Designing a nanobody against an acyl carrier protein

A binder for the Act minimal PKS acyl carrier protein of Amycolatopsis cihanbeyliensis faces a mixed chemical problem. The site is mostly helical, with leucine, tyrosine and valine among acidic and other polar side chains. Covering the greasy groups releases water, but any charge buried along the way needs a partner.

The target sequence: MRTFTFADLQDALDASLGAGNAIPLYEHNLDTTYDELGVDSLTLYELVTRIQDNFAVAVTDDQVDQMTTPRRTLDTVNARLADGAETTA

The starting nanobody: EVQLVESGGGLVQPGGSLRLSCAASGYTGSIGLMGWYRQAPGKGREFVAAIYRSGSTEYADSVKGRFTISRDNSKNTVYLQMNSLRAEDTAVYYCAAGVRGSGVRVYWGQGTQVTVSS

Predicted structure:
Amino acid sequence: MRTFTFADLQDALDASLGAGNAIPLYEHNLDTTYDELGVDSLTLYELVTRIQDNFAVAVTDDQVDQMTTPRRTLDTVNARLADGAETTA
Amino acid sequence: EVQLVESGGGLVQPGGSLRLSCAASGYTGSIGLMGWYRQAPGKGREFVAAIYRSGSTEYADSVKGRFTISRDNSKNTVYLQMNSLRAEDTAVYYCAAGVRGSGVRVYWGQGTQVTVSS
């Protein structure tokens, strides 16, 4: 079963922010909101787009609205990946 | 295919104004979020402003009070009114749209150059 890791999230966020200004993720800021981290709504949409493409998952509108923190992003994407595995099993 | 067409860029003196436009077409879902990013030479891409379909807005601190974003939902067009322009506003401005449907996806325009120089 494929999982979406902390490193995967950092890579996707780096790609979504572009060159110049990175926002490093740590254990202590996983529950900090994207707004507080300086991640705007369009960057968040780009982040979700990249995750959907790279991991072949679809994240619903309601799920995107609930992705307020890095931890919620990890949980949501991994739940979607687990749903796919259960369906094929 | 979703296409975003920017217009309104150009050369302007400091303190001047420009109005950028971006029209979206070819989408099959709803456009929940539209906005603008900019990228100056040798710098990373910087968020400028965004507007939700509801009319709620977000602005970067560097442009608050000087830039105003608006949208015409009937034309799926977003506008960026840029006042009190400064040299540091010089950049390529990219339109972006967040489309919702069977998933979420961001589409980008080709960019329009804004140059603030005396």

Numbering is sequential along each chain, with no antibody scheme. Every structure here is a model, and every binding outcome is predicted from it rather than measured. Each candidate is compared with the parent sequence, the best design up to that point.

What does G103D do in CDR3? The glycine only grazes target Q52 and V59.

Result: Predicted affinity is about unchanged, and the parent sequence stays. The candidate has no reliable modeled pose, so the aspartate's contacts are unknown.

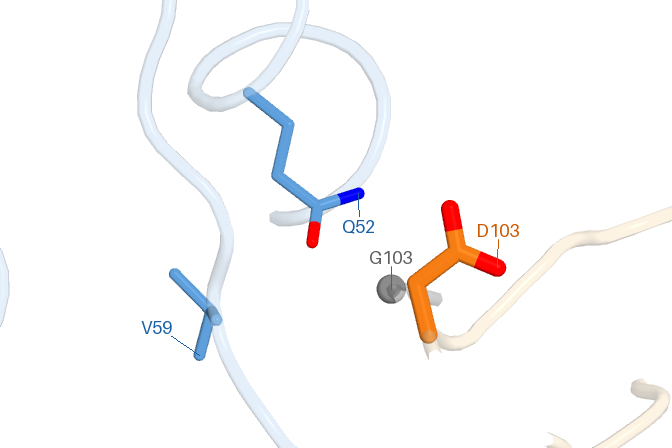
G103D near target Q52 and V59, with the old residue in gray, the new in orange and the target's in blue. These views use one predicted model apiece and draw its polar contacts as dashes; some don't hold up in repeat predictions, and the text doesn't count them.

How does S102R fare next door? The serine brushes target A58.

Result: The mutation is expected to help and joins the parent sequence. The arginine finds no lasting partner, but the backbone of binder G101 now hydrogen-bonds to target D61, while binder R45 comes near the like-charged target R50. The benefit may be indirect, through loop shape.

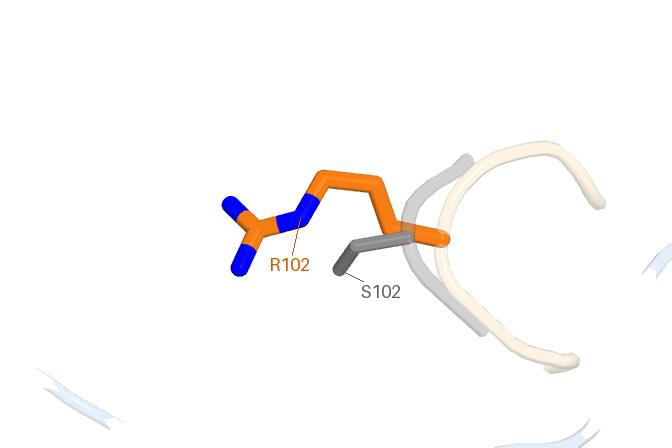
S102R, with no target residue close enough to draw.

What happens with L33I in CDR1? The leucine rests against target S41, L42 and Y45.

Result: Predicted affinity decreases. Isoleucine touches the same residues, but binder R100 loses its salt bridge to target D61, and binder V104 loses contact with target V48. Branching closer to the backbone may nudge CDR3 aside.

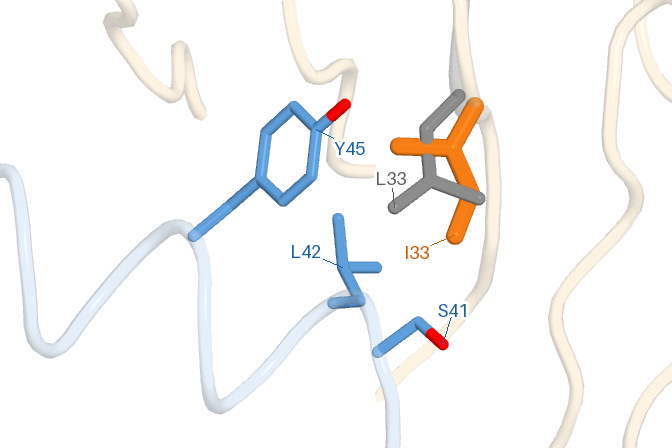
L33I beside target S41, L42 and Y45.

What about reversing a CDR2 charge with E58K? The glutamate hydrogen-bonds to the side chain and backbone of target S41 and lies against the like-charged target D40.

Result: This is expected to hurt badly, and no dependable pose emerges. Lysine cannot accept hydrogen bonds as glutamate does, and those bonds probably matter more than the repulsion from D40.

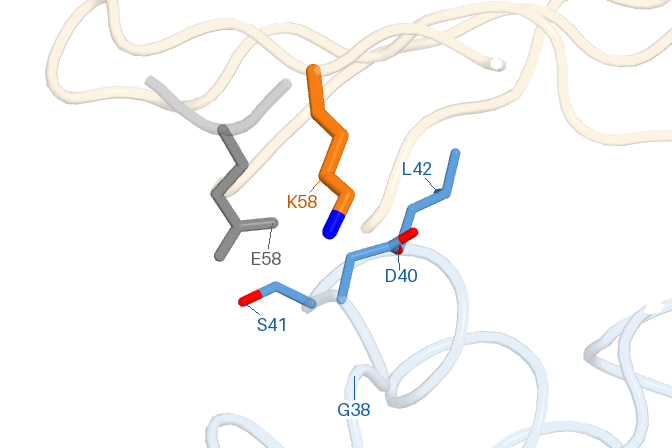
E58K with target D40, S41 and L42.

How does CDR3 respond to G101H/G103Y? Binder G101 bonds to target D61 through its backbone, while G103 skims target Q52 and V59.

Result: Together they decrease predicted affinity. The tyrosine leans on target A58, but the histidine holds no steady contact. Losing the D61 bond or glycine's flexibility could be responsible, and neither mutation can be blamed alone.

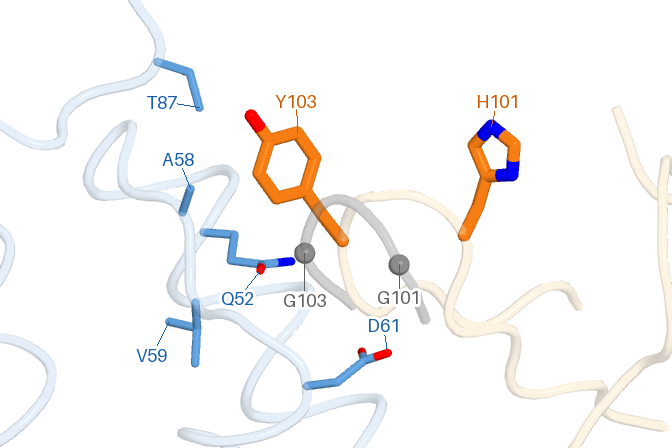
G101H/G103Y with target Q52, A58, V59 and D61.

What follows from R100M in CDR3? The arginine forms salt bridges with target D61 and D65, hydrogen-bonds to target Y45 and the D61 backbone, and touches target V64.

Result: Predicted affinity falls steeply, and the model cannot settle on a pose. Methionine plausibly leaves bulk beside the acids with no charge to pair with them.

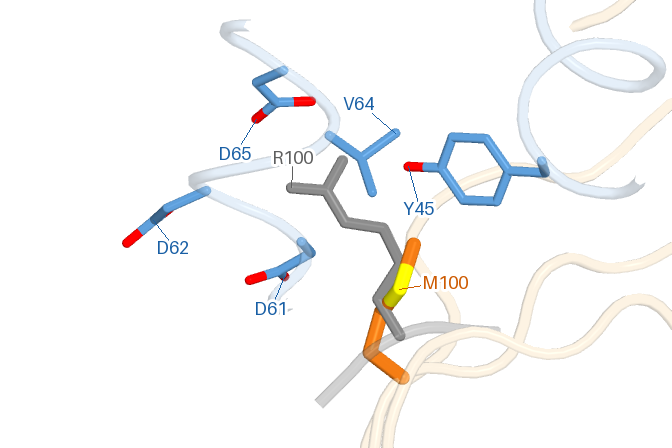
R100M among target Y45, D61, V64 and D65.

What does G35I bring to CDR1? The glycine makes faint contact with target L42.

Result: A large decrease in affinity is predicted, with no trustworthy pose. The missing side chain may be what leaves room for L42, which binder L33, Y37 and A96 also touch.

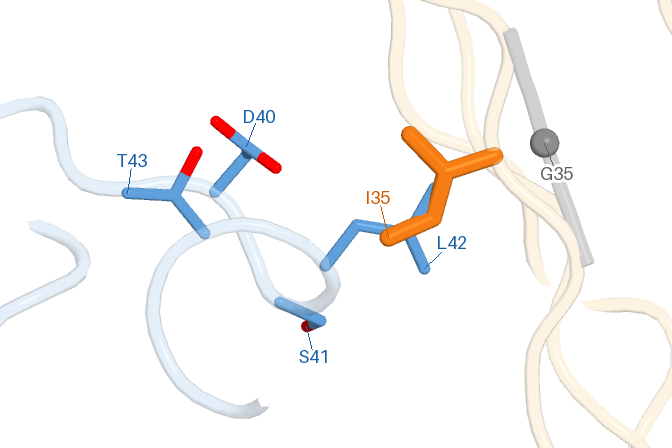
G35I laid onto the earlier design's pose, with target D40, S41, L42 and T43.

How does L33P/R100G compare? The leucine covers target S41, L42 and Y45, and the arginine pairs with target D61 and D65.

Result: Predicted affinity holds about level, so the parent sequence is kept. Proline retains the leucine's partners, while glycine just grazes D61. Binder V104 gains contact with D61 and a backbone-to-backbone hydrogen bond with target V59. Lost are binder A96's contact with L42 and the backbone bonds from binder G101 to D61 and V104 to target T49. A rearranged loop may offset the missing arginine, though the mutations' separate effects are unknown.

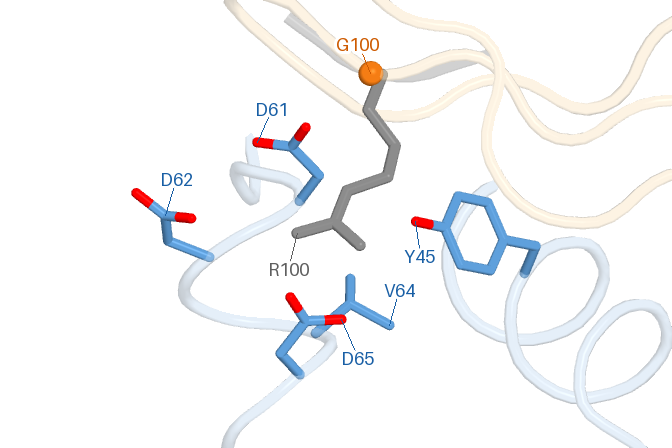
R100G, from L33P/R100G, with target Y45, D61, V64 and D65.

And what of L33R? Here too the starting point is leucine against target S41, L42 and Y45.

Result: The change is expected to hurt greatly, and the pose becomes uncertain. A long, charged side chain probably suits this largely nonpolar patch poorly.

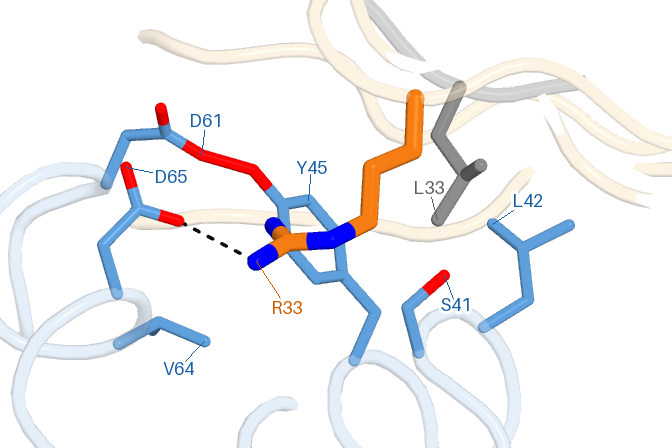
L33R with target S41, L42, Y45 and D61.

Where does R100K lead? The arginine reaches target Y45, D61, V64 and D65.

Result: Predicted affinity goes down. Lysine keeps the salt bridge to D61 but loses the other partners. A long side chain here seems to need arginine's broad, hydrogen-bonding tip as well as its charge.

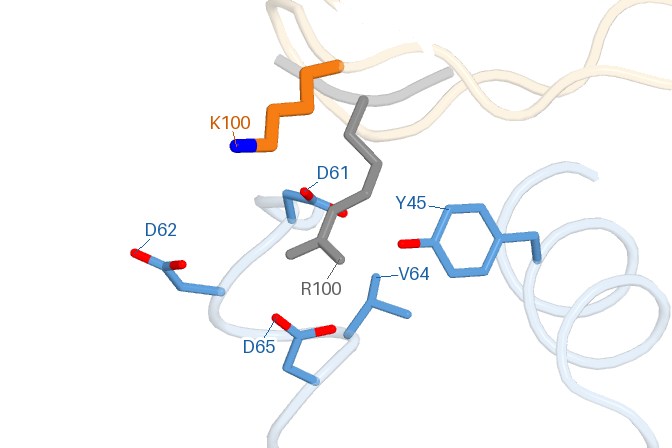
R100K with target Y45, D61, V64 and D65.

What is the effect of G98F in CDR3? The glycine lightly touches target L42 and Y45.

Result: Predicted affinity drops sharply, and no convincing pose is found. The ring is probably too large for the space.

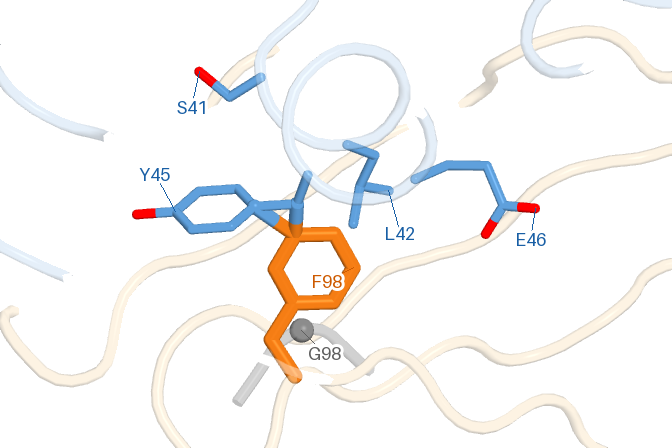
G98F near target L42, Y45 and E46.

How does G103E behave? The glycine sits at the fringe of target Q52 and V59.

Result: It is expected to hurt. Glutamate only brushes those residues and target A58. The contacts do not explain why it trails the roughly neutral aspartate.

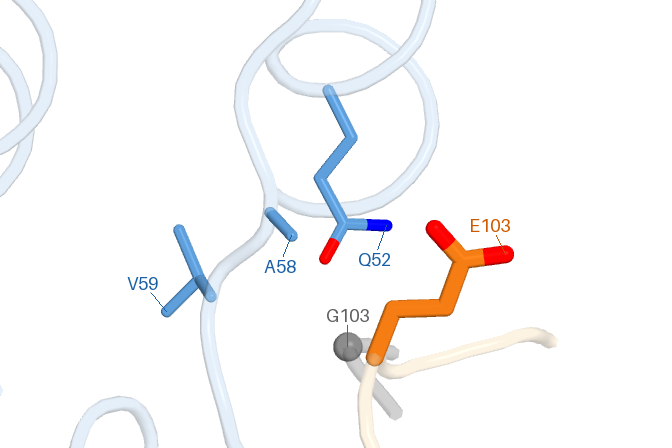
G103E with target Q52, A58 and V59.

What comes of V99I in CDR3? The valine has a glancing contact with target Y45.

Result: The model predicts lower affinity. Isoleucine makes no consistent contact, and binder R100 loses its hydrogen bond to the target D61 backbone. Like-charge pairings also ease, between binder R45 and target R50 and between binder E58 and target D40, so the interface may shift as a whole.

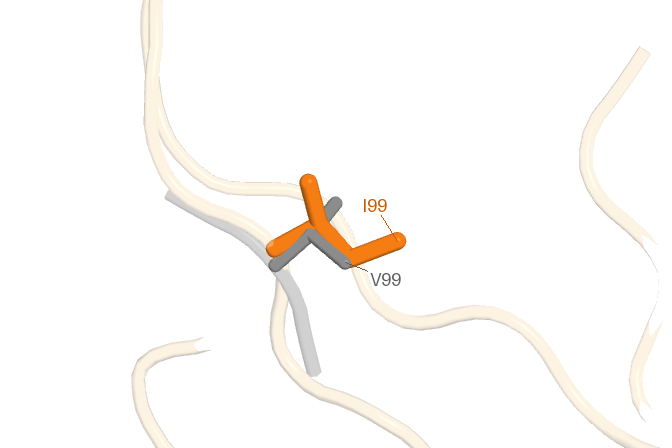
V99I, with no target residue within drawing range.

What does G32L do in CDR1? This glycine has no regular contact with the target.

Result: Predicted affinity increases, making this the new parent sequence. Leucine settles against target Y45 and D61, while binder V104 gains contact with D61 and a backbone bond to target V59. Binder R100 lets go of Y45, and binder E58 no longer crowds target D40. Leucine likely offers the tyrosine ring better nonpolar cover.

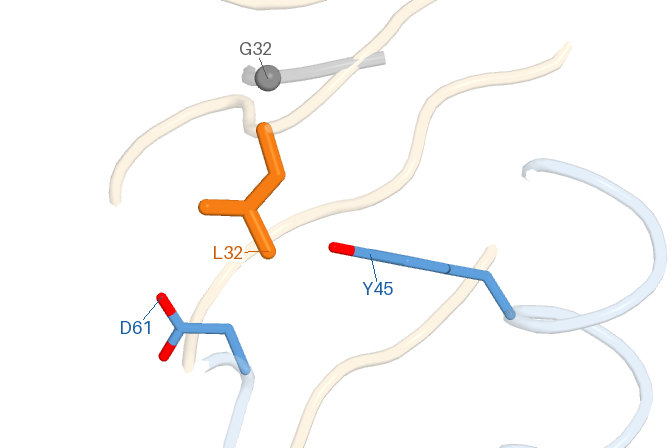
G32L beside target Y45 and D61.

How does G98A fare? In the current parent sequence, the glycine just reaches target Y45.

Result: This is expected to help and is carried forward. Alanine presses against Y45, although binder Y37 loses a hydrogen bond to target D40, and binder F47 and A50 lose contact with target L42. The gap seems to fit a methyl group, though not phenylalanine's ring.

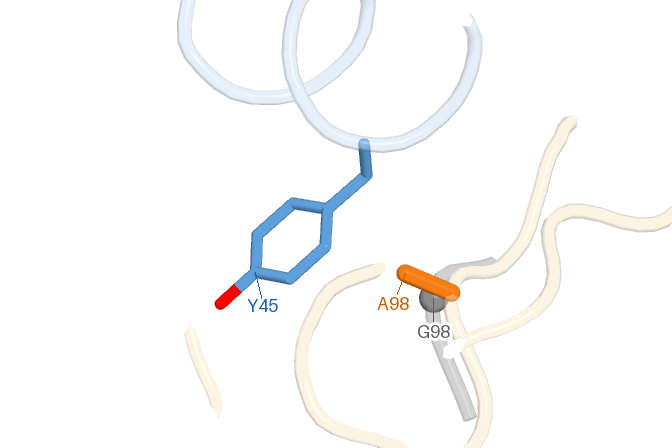
G98A next to target Y45.

What happens with R105S in CDR3? The arginine lies along target T49 and forms a salt bridge with target D53.

Result: Predicted affinity decreases. Serine only skims T49, and although binder Y37 regains its bond to target D40, that apparently cannot replace the charge pair and the longer side chain's packing.

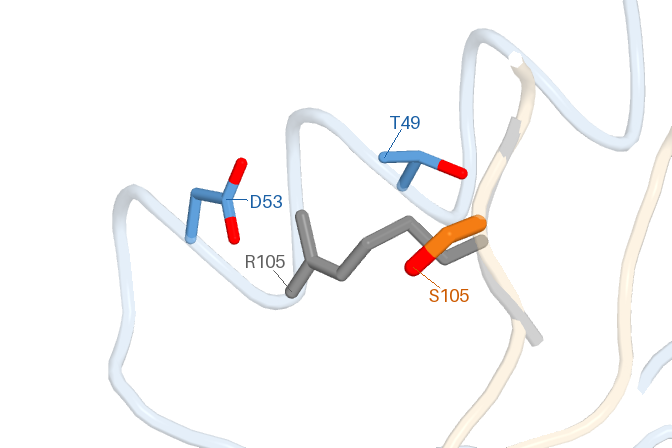
R105S with target T49 and D53.

What about M34T in CDR1? The methionine has no persistent target contact.

Result: Little change in affinity is predicted, and the parent sequence stands. Threonine stays out of contact too. Binder Y37 gains a hydrogen bond to target D40 as binder E58 loses one to the target S41 backbone, perhaps an even trade.

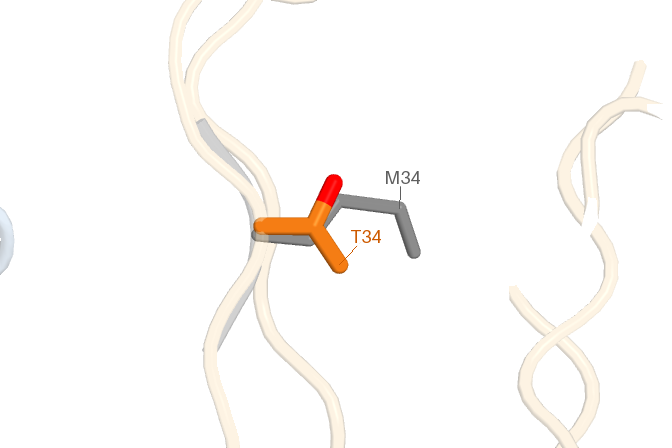
M34T, with no target residue near enough to show.

How does S30G/Y52A play out? Binder S30 in CDR1 has no stable target contact, while binder Y52 in CDR2 touches and hydrogen-bonds to target S41.

Result: The pair increases predicted affinity and is kept. Neither new residue contacts the target steadily, so the contacts leave the gain unexplained, and neither mutation can take sole credit.

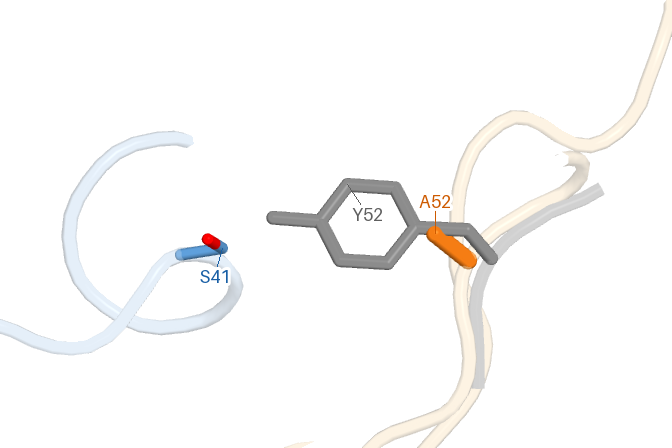
Y52A, from S30G/Y52A, with target S41.

The best design overall carries S30G/G32L/Y52A/G98A/S102R. Its predicted affinity is far above the start's, and its interface is modeled with confidence.

The final sequence: EVQLVESGGGLVQPGGSLRLSCAASGYTGGILLMGWYRQAPGKGREFVAAIARSGSTEYADSVKGRFTISRDNSKNTVYLQMNSLRAEDTAVYYCAAAVRGRGVRVYWGQGTQVTVSS

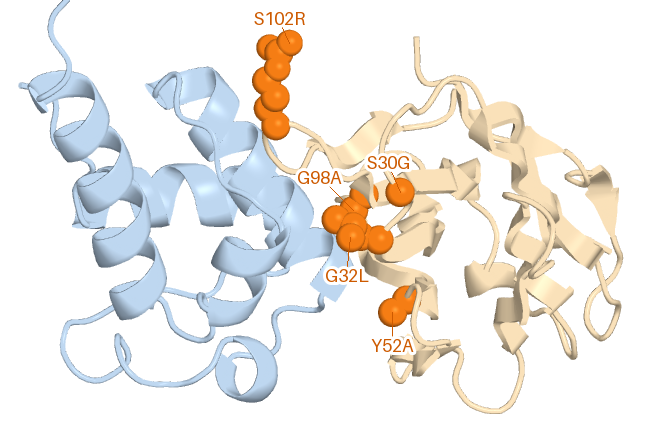
The final complex, with the target in pale blue, the binder in pale orange and the changed side chains as orange spheres.

What does this target want? The predictions favor closely fitted nonpolar cover for target L42 and Y45. Binder L32, L33, A98, V104 and V106 surround the tyrosine, while L33, Y37, F47 and A96 meet the leucine. They favor keeping binder position 35 as glycine and giving position 98 no more than a small side chain.

Around that core, the models prefer specific polar partners: binder E58 for target S41, Y37 for target T43, W108 for target E46, and arginines at 100 and 105 for target D61 and D53. The backbone of binder V104 and V106 adds hydrogen bonds to target Q52, V59 and T49. Arginine at binder position 102 is favored too, despite having no steady partner.

The predictions argue against bulk at binder positions 35 and 98, arginine or isoleucine at 33, lysine at 58, and shortening R105 to serine. Replacing R100 is predicted to cost affinity, except for glycine alongside L33P. Larger side chains at 99, 101 and 103 bring no predicted gain in the candidates tried.